# Substitutions in a minibinder against a Mariniflexile DUF4352 protein

A leucine on an accessible β-strand marked the middle of the site on the target, a DUF4352 domain-containing protein from Mariniflexile. A histidine and an arginine flanked that strand. All structures and binding outcomes described here were computed, and none was measured.

Target sequence: MANLFKCLNIISLTFLLSSSCFYGQNPDFKNLDVQILKVEDRYSIPQGSHAILSSRGSFKMIQLVIKNTGKPPINLNFKNVFALDKLGNRYPIYFLKPFPKKKKKLKGNRNLKKTLYFDFPHNHEPVMILIEDRKFQLYF

Starting minibinder, 67 residues: SERIFRVRVRLYFKEVGGELRLILIITLEENGEVVYTLRFSRFDPEDEEDREIVANFLELIARRIAQ

This is the structural model for those sequences.
Amino acid sequence: MANLFKCLNIISLTFLLSSSCFYGQNPDFKNLDVQILKVEDRYSIPQGSHAILSSRGSFKMIQLVIKNTGKPPINLNFKNVFALDKLGNRYPIYFLKPFPKKKKKLKGNRNLKKTLYFDFPHNHEPVMILIEDRKFQLYF
Amino acid sequence: SERIFRVRVRLYFKEVGGELRLILIITLEENGEVVYTLRFSRFDPEDEEDREIVANFLELIARRIAQ
């Protein structure tokens, strides 16, 4: 038990440092615009055709539209998308729809609609979404 | 207060309409209370998507324990 807690603390620190490194290497994302359509709590999430993930209401569903307002294509990596709470903690995407998974090329003047699922412990609330190096408020 | 975690895995065949289906259920408990359950009604260990769903769930478990 004591060794498990020490390992867990080390893993958490490593994750935070790794996330920080991603911000210093991004292409230009100035032309991203994001519209939040819906933010809801979820108790269960379908996982492909034959699986269901259940929880006691810790999932947050965020439905949004990402637009490239410029002409050059923007390469999105959904591993670089996080929900943020008011303390700045980062929560990676647990699941997204539609599938495909990690990378998406967003051509100029095109939209991309995604439904993102995040896992939040009780008493934690998202306030922003981070996409690459851009932050967008979830509520106004 | 003490945090006790338990991961339970159930893997078994179930006959549905004359076909055997592999059922996989993975549950995380914290202090005797179920926190997450991943349930496959037809798990295929050779399917890359099914394996990735399991991998994503294991990452979710690790994140919860690390909190």

The binder's third strand paired with the target through backbone hydrogen bonds, T37 to target S54 and R39 to target I52, and loop residue S41 extended the pairing to target H50. Binder L38, F57 and L60 gathered around target L53, while binder Y36 lay against target S55, F59 and D119. Each variant was compared with the parent sequence, meaning the best design up to that point.

## S1P and K14E

Together, S1P and K14E left predicted affinity essentially unchanged. Neither the binder's N-terminus nor position 14 in its first strand touched the target consistently, before or after, which may explain why even a charge reversal mattered little. Binder E33 stopped packing against target R56 at no evident cost.

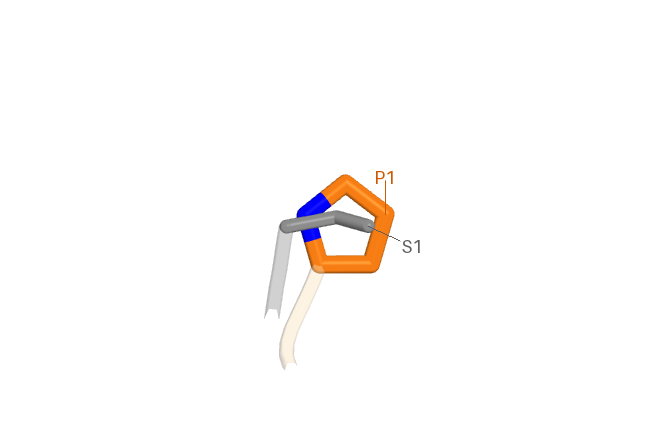
S1P is shown with the old side chain gray and the new one orange; target residues, blue in close-ups, are too distant to appear. Dashes in these pictures mark polar contacts in a single prediction; only those that persist from model to model count as bonds in the text.

## R42F

R42F was predicted to be tolerated, with no gain to justify changing the parent sequence. Arginine and phenylalanine in this binder loop both rested against target H50. Each offers a flat group to a histidine ring, so the positive charge seemed dispensable.

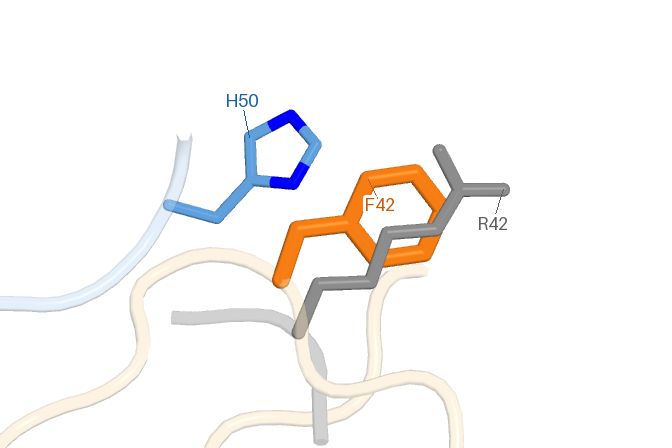
R42F is shown with target H50.

## I53V and A62K

The helix substitutions I53V and A62K came out level in the prediction. Valine, a smaller branched hydrophobe, preserved isoleucine's contact with target Q47, and position 62 stayed off the interface. Binder L38 gained contact with target Q47, while target H50 exchanged binder R42 for F40 and D50 as partners, without net benefit.

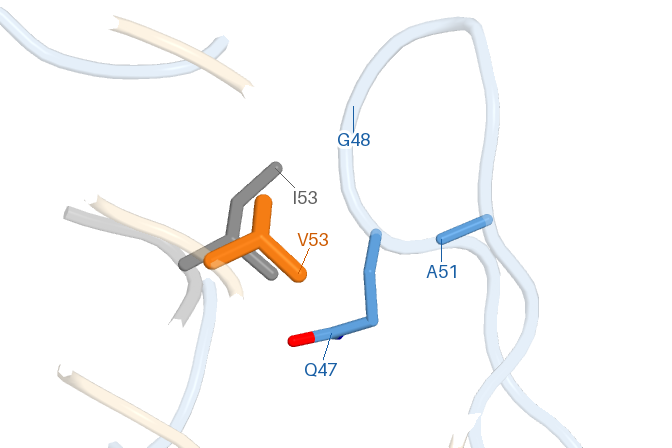
I53V is shown with target Q47, G48 and A51.

## R39H and E49R

The calculation was indifferent to R39H with E49R. Histidine maintained the strand's bond to target I52, which is made by backbone atoms. In the helix, E49 had only grazed target G48 and F99; arginine settled against F99, but the pair earned no place in the parent sequence.

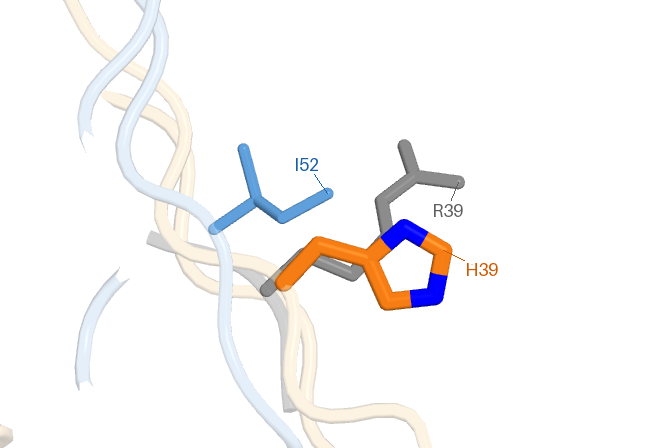
R39H is shown with target I52.

## I53R and F57H

I53R with F57H was predicted to diminish binding. In the parent helix, I53 met target Q47 and F57 covered target L53. The variant could not be placed reliably, leaving its contacts unknown. More polar side chains probably suited this helix face poorly, though neither substitution was tested alone.

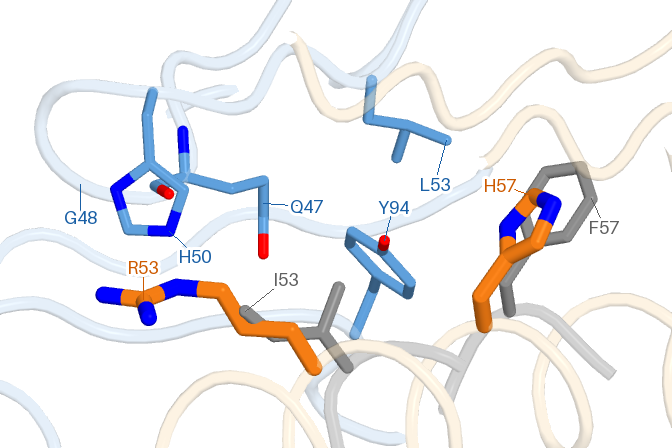
I53R and F57H are shown with target Q47, G48, H50, L53 and Y94.

## L38K and R42Y

Predicted affinity decreased sharply with L38K and R42Y. Binder L38 had touched target L53, and R42 target H50, but no dependable complex emerged for the variant. Since position 42 had already accepted an aromatic ring, the likelier cause was lysine's charge within the hydrophobic cluster.

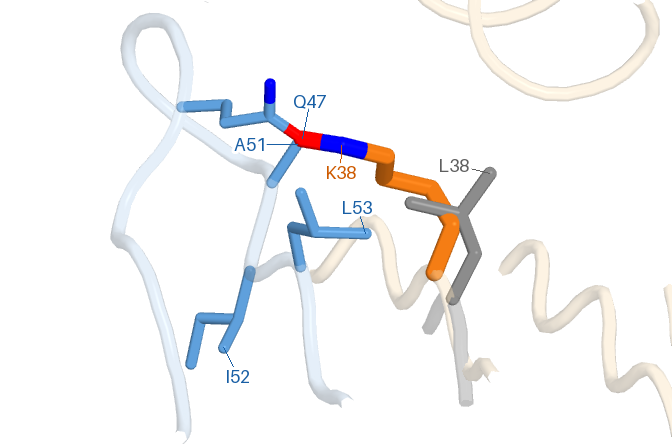
L38K is shown with target Q47, A51, I52 and L53.

## F40L and L60E

The variant carrying F40L and L60E came out far behind in the prediction. Strand residue F40 had covered target A51, and helix residue L60 had fitted against target L53, Y94 and D119. The new arrangement was uncertain. Glutamate could both disrupt hydrophobic packing and repel D119, although losing the F40 ring may have contributed.

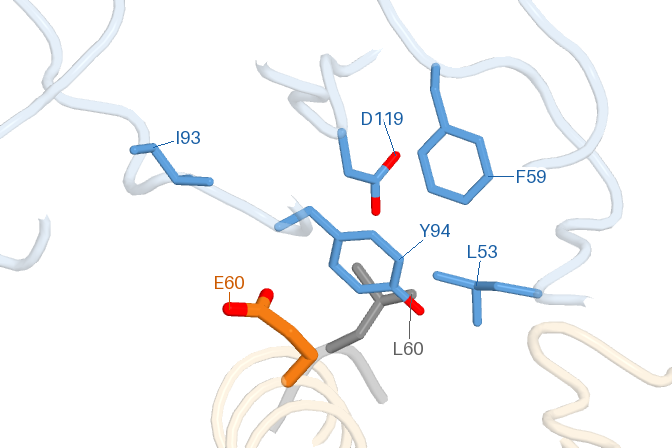
L60E is shown with target L53, F59, I93, Y94 and D119.

## E33Q and E49W

E33Q with E49W was predicted to boost binding, and both entered the parent sequence. Glutamine in the third strand gave up the salt bridge to target R56. In the helix, tryptophan lay against target F95 and F99, where glutamate had made only glancing contact. Aromatic packing plausibly outweighed the lost charge pair, but the substitutions were not separated.

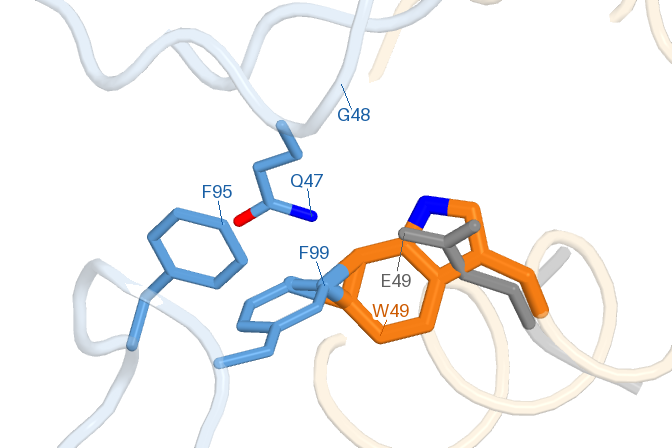
E49W is shown with target Q47, G48, F95 and F99.

## N56Y

N56Y was strongly disfavored by the calculation. This helix asparagine had just brushed target Y94, and the tyrosine variant had no trustworthy placement. The ring may have been too bulky: a light contact does not necessarily mean there is room to fill.

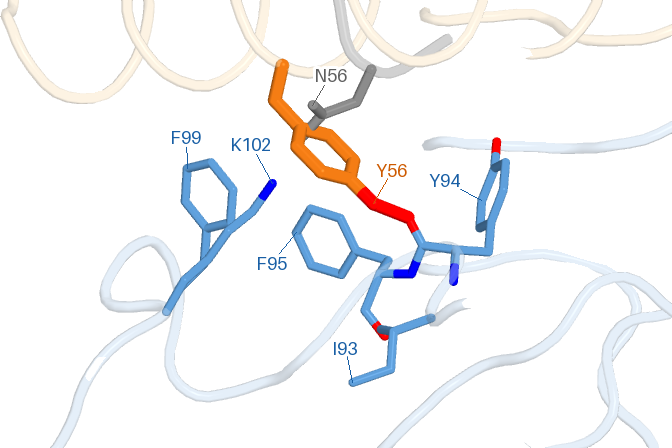
N56Y is shown with target I93, Y94, F95, F99 and K102.

## I53Q and R64V

Combining I53Q and R64V was predicted to be severely damaging. Binder I53 had contacted target Q47 and A51, and R64, late in the helix, target P121. The variant's contacts could not be established. Added polarity at 53 and shorter reach at 64 were both plausible causes.

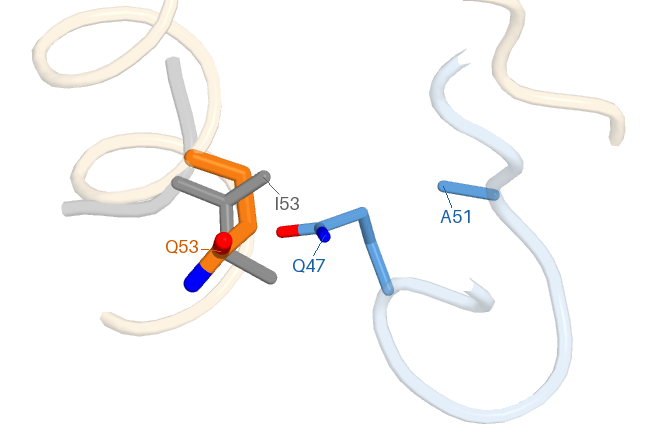
I53Q is shown with target Q47 and A51.

## R42S and W49L

With R42S and W49L, predicted affinity decreased. Serine scarcely reached target H50, and leucine lost tryptophan's packing against target F95 and F99. New contacts from binder V34 to target R56 and binder L60 to target L53 did not compensate. Side-chain size apparently mattered at one or both substituted positions.

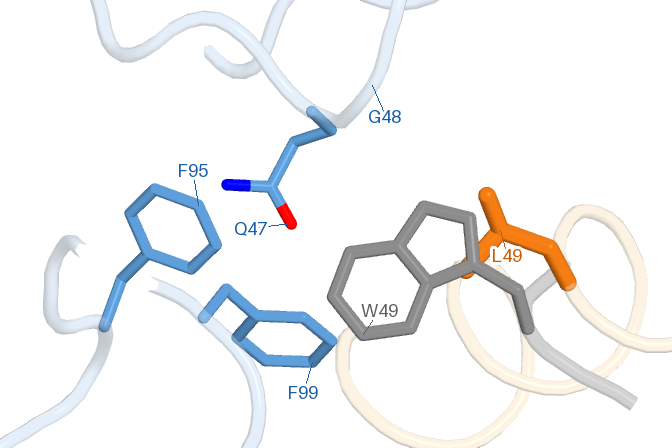
W49L is shown with target Q47, G48, F95 and F99.

## R64I

R64I alone was predicted to diminish binding greatly. Isoleucine lost arginine's contact with target P121, although binder V35 gained a backbone bond to target R56 and Y36 reached target L53. A short, β-branched residue may fit this helix position poorly, consistent with the earlier variant containing R64V.

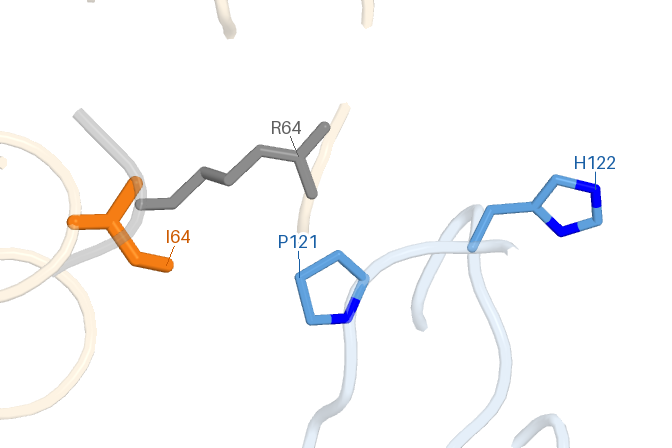
R64I is shown with target P121 and H122.

## T27S

T27S came out ahead in the prediction and was carried forward. Neither threonine nor serine at this second-strand position held a contact with the target. Elsewhere, binder R42 and D50 gained hydrogen bonds to target H50, while binder R63 left target P92. Removing a methyl group may have let the binder settle differently, an indirect effect at most.

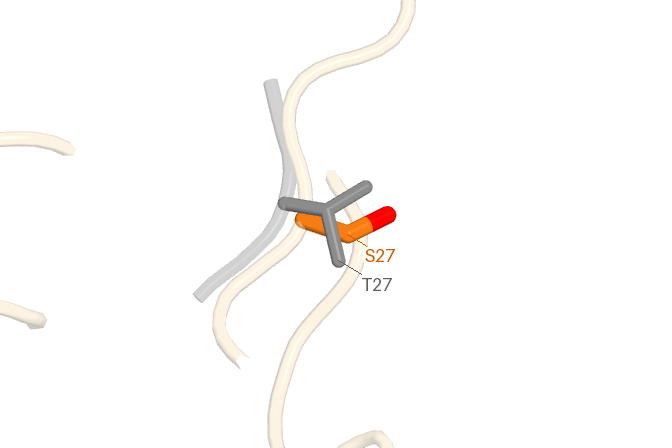
T27S is shown with no target residue near enough to draw.

## Q33P and L38K

Q33P with L38K was heavily disfavored by the calculation. In the parent's third strand, Q33 skimmed target R56 and L38 pressed against target L53; the variant could not be docked convincingly. Proline may have distorted the strand, but a second large predicted loss involving L38K strengthened the suspicion against lysine there.

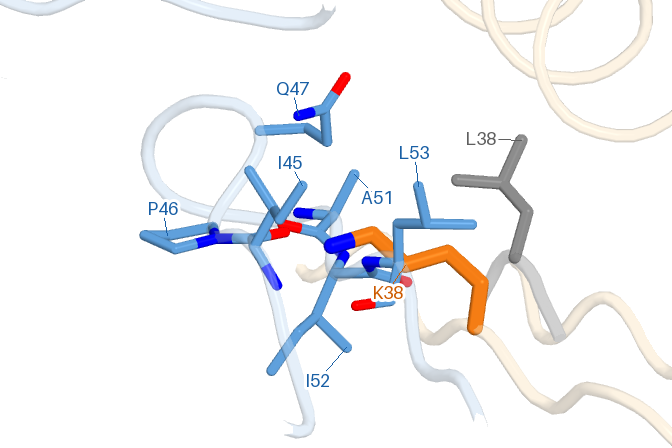
L38K, laid onto the earlier design's pose, is shown with target I45, P46, Q47, A51, I52 and L53.

## V34L and R39P

Predicted affinity fell steeply with V34L and R39P. Binder V34 had lightly touched target R56, and R39 had paired with the backbone of target I52. No reliable complex was obtained. Proline lacks an amide hydrogen and fits poorly into paired strands, making it the more probable cause.

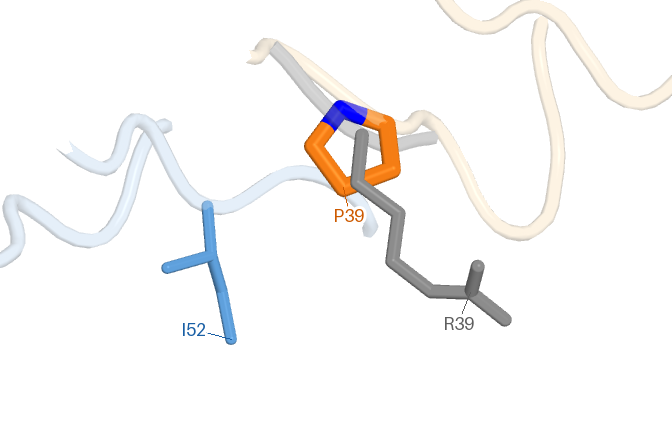
R39P is shown with target I52.

## R64Y

R64Y came out behind in the prediction. Arginine in this parent only grazed target P121 and H122, whereas tyrosine leaned on P121 and hydrogen-bonded to target R56. Binder E30 and V35 also engaged R56, but binder N56 lost its packing against target Y94. These mostly added contacts did not readily explain the decline.

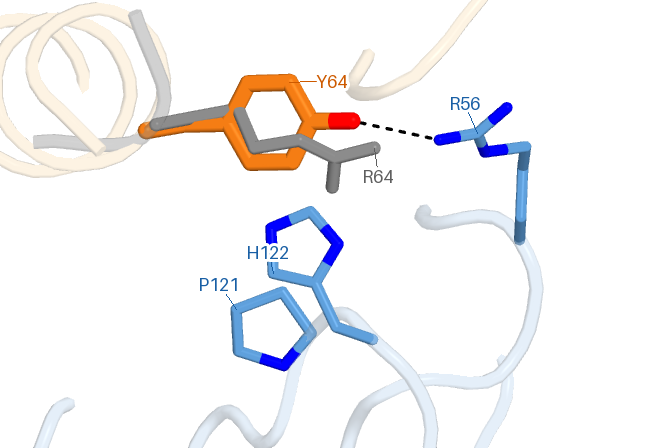
R64Y is shown with target R56, P121 and H122.

## I25T and R64Y

Pairing I25T with R64Y was predicted to be advantageous, and both joined the parent sequence. Tyrosine again reached target R56 and P121, while second-strand position 25 remained off the interface. Since R64Y alone had fallen behind, I25T made the difference in this background. It may have helped the binder accommodate tyrosine, as binder N56 kept its contact with target Y94 this time.

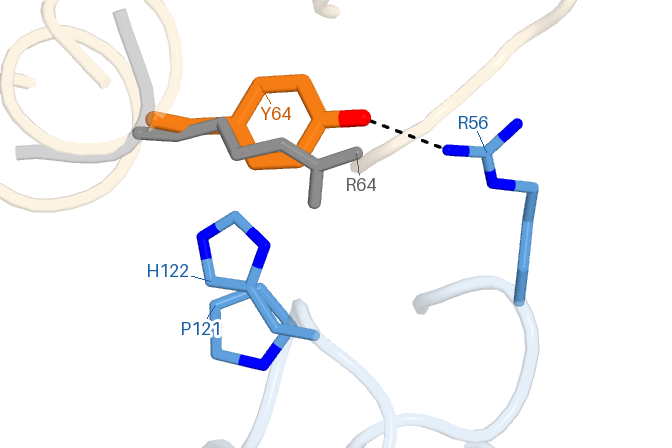
R64Y is shown with target R56, P121 and H122.

## R39Q

R39Q was predicted to be highly damaging and was not retained. Glutamine kept the backbone bond to target I52, although binder N56 lost contact with target Y94. The contacts did not account for so large a drop, particularly as histidine had been tolerated here alongside E49R in an earlier parent.

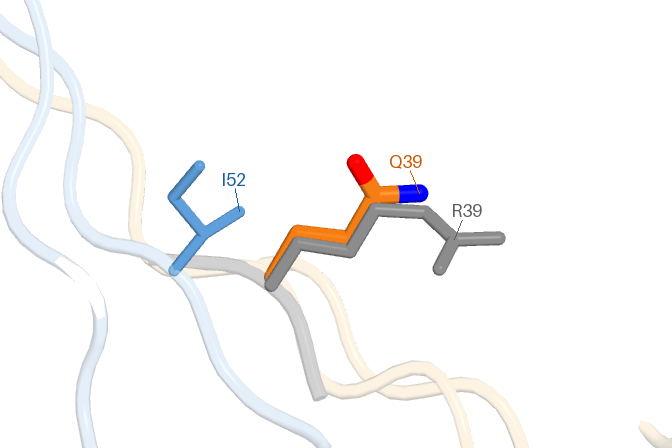
R39Q is shown with target I52.

## The resulting design

The best design carried I25T, T27S, E33Q, E49W and R64Y. It came out far ahead of the starting sequence in the prediction, with a confidently modelled interface.

Final sequence: SERIFRVRVRLYFKEVGGELRLILTISLEENGQVVYTLRFSRFDPEDEWDREIVANFLELIARYIAQ

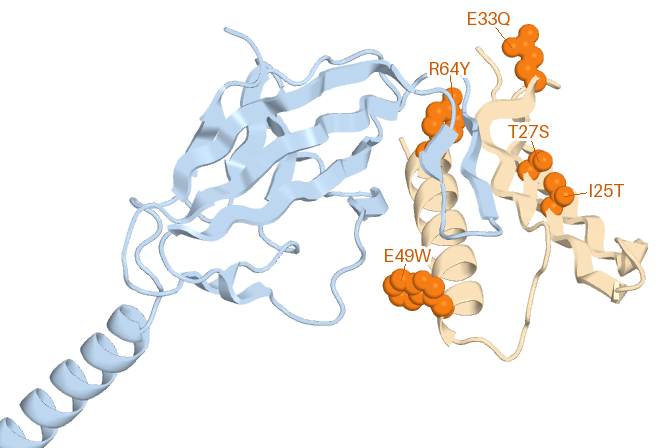
The whole final complex is shown with the target pale blue, the binder pale orange and the side chains that differ from the start as orange spheres.

## What this target wants from a binder

The predictions favored a binder strand and adjoining loop that paired through positions 37, 39 and 41 with target S54, I52 and H50. They also favored hydrophobic side chains at binder 38, 57 and 60 around target L53, and isoleucine or valine at binder 53, although this evidence came from paired substitutions. Binder Y36 contacted target S55, F59 and D119 but was never varied.

Around that center, the calculation preferred tryptophan at binder 49 near target F99, introduced together with E33Q, and accepted arginine or phenylalanine at 42 beside target H50. Tyrosine at 64, reaching target R56 and P121, was favored only with threonine at 25. Serine at 27 also helped from outside the interface.

The predictions argued against charged or polar residues on the binder's hydrophobic face, proline or glutamine at 39, tyrosine at 56, β-branched residues at 64, and shrinking 42 and 49 together.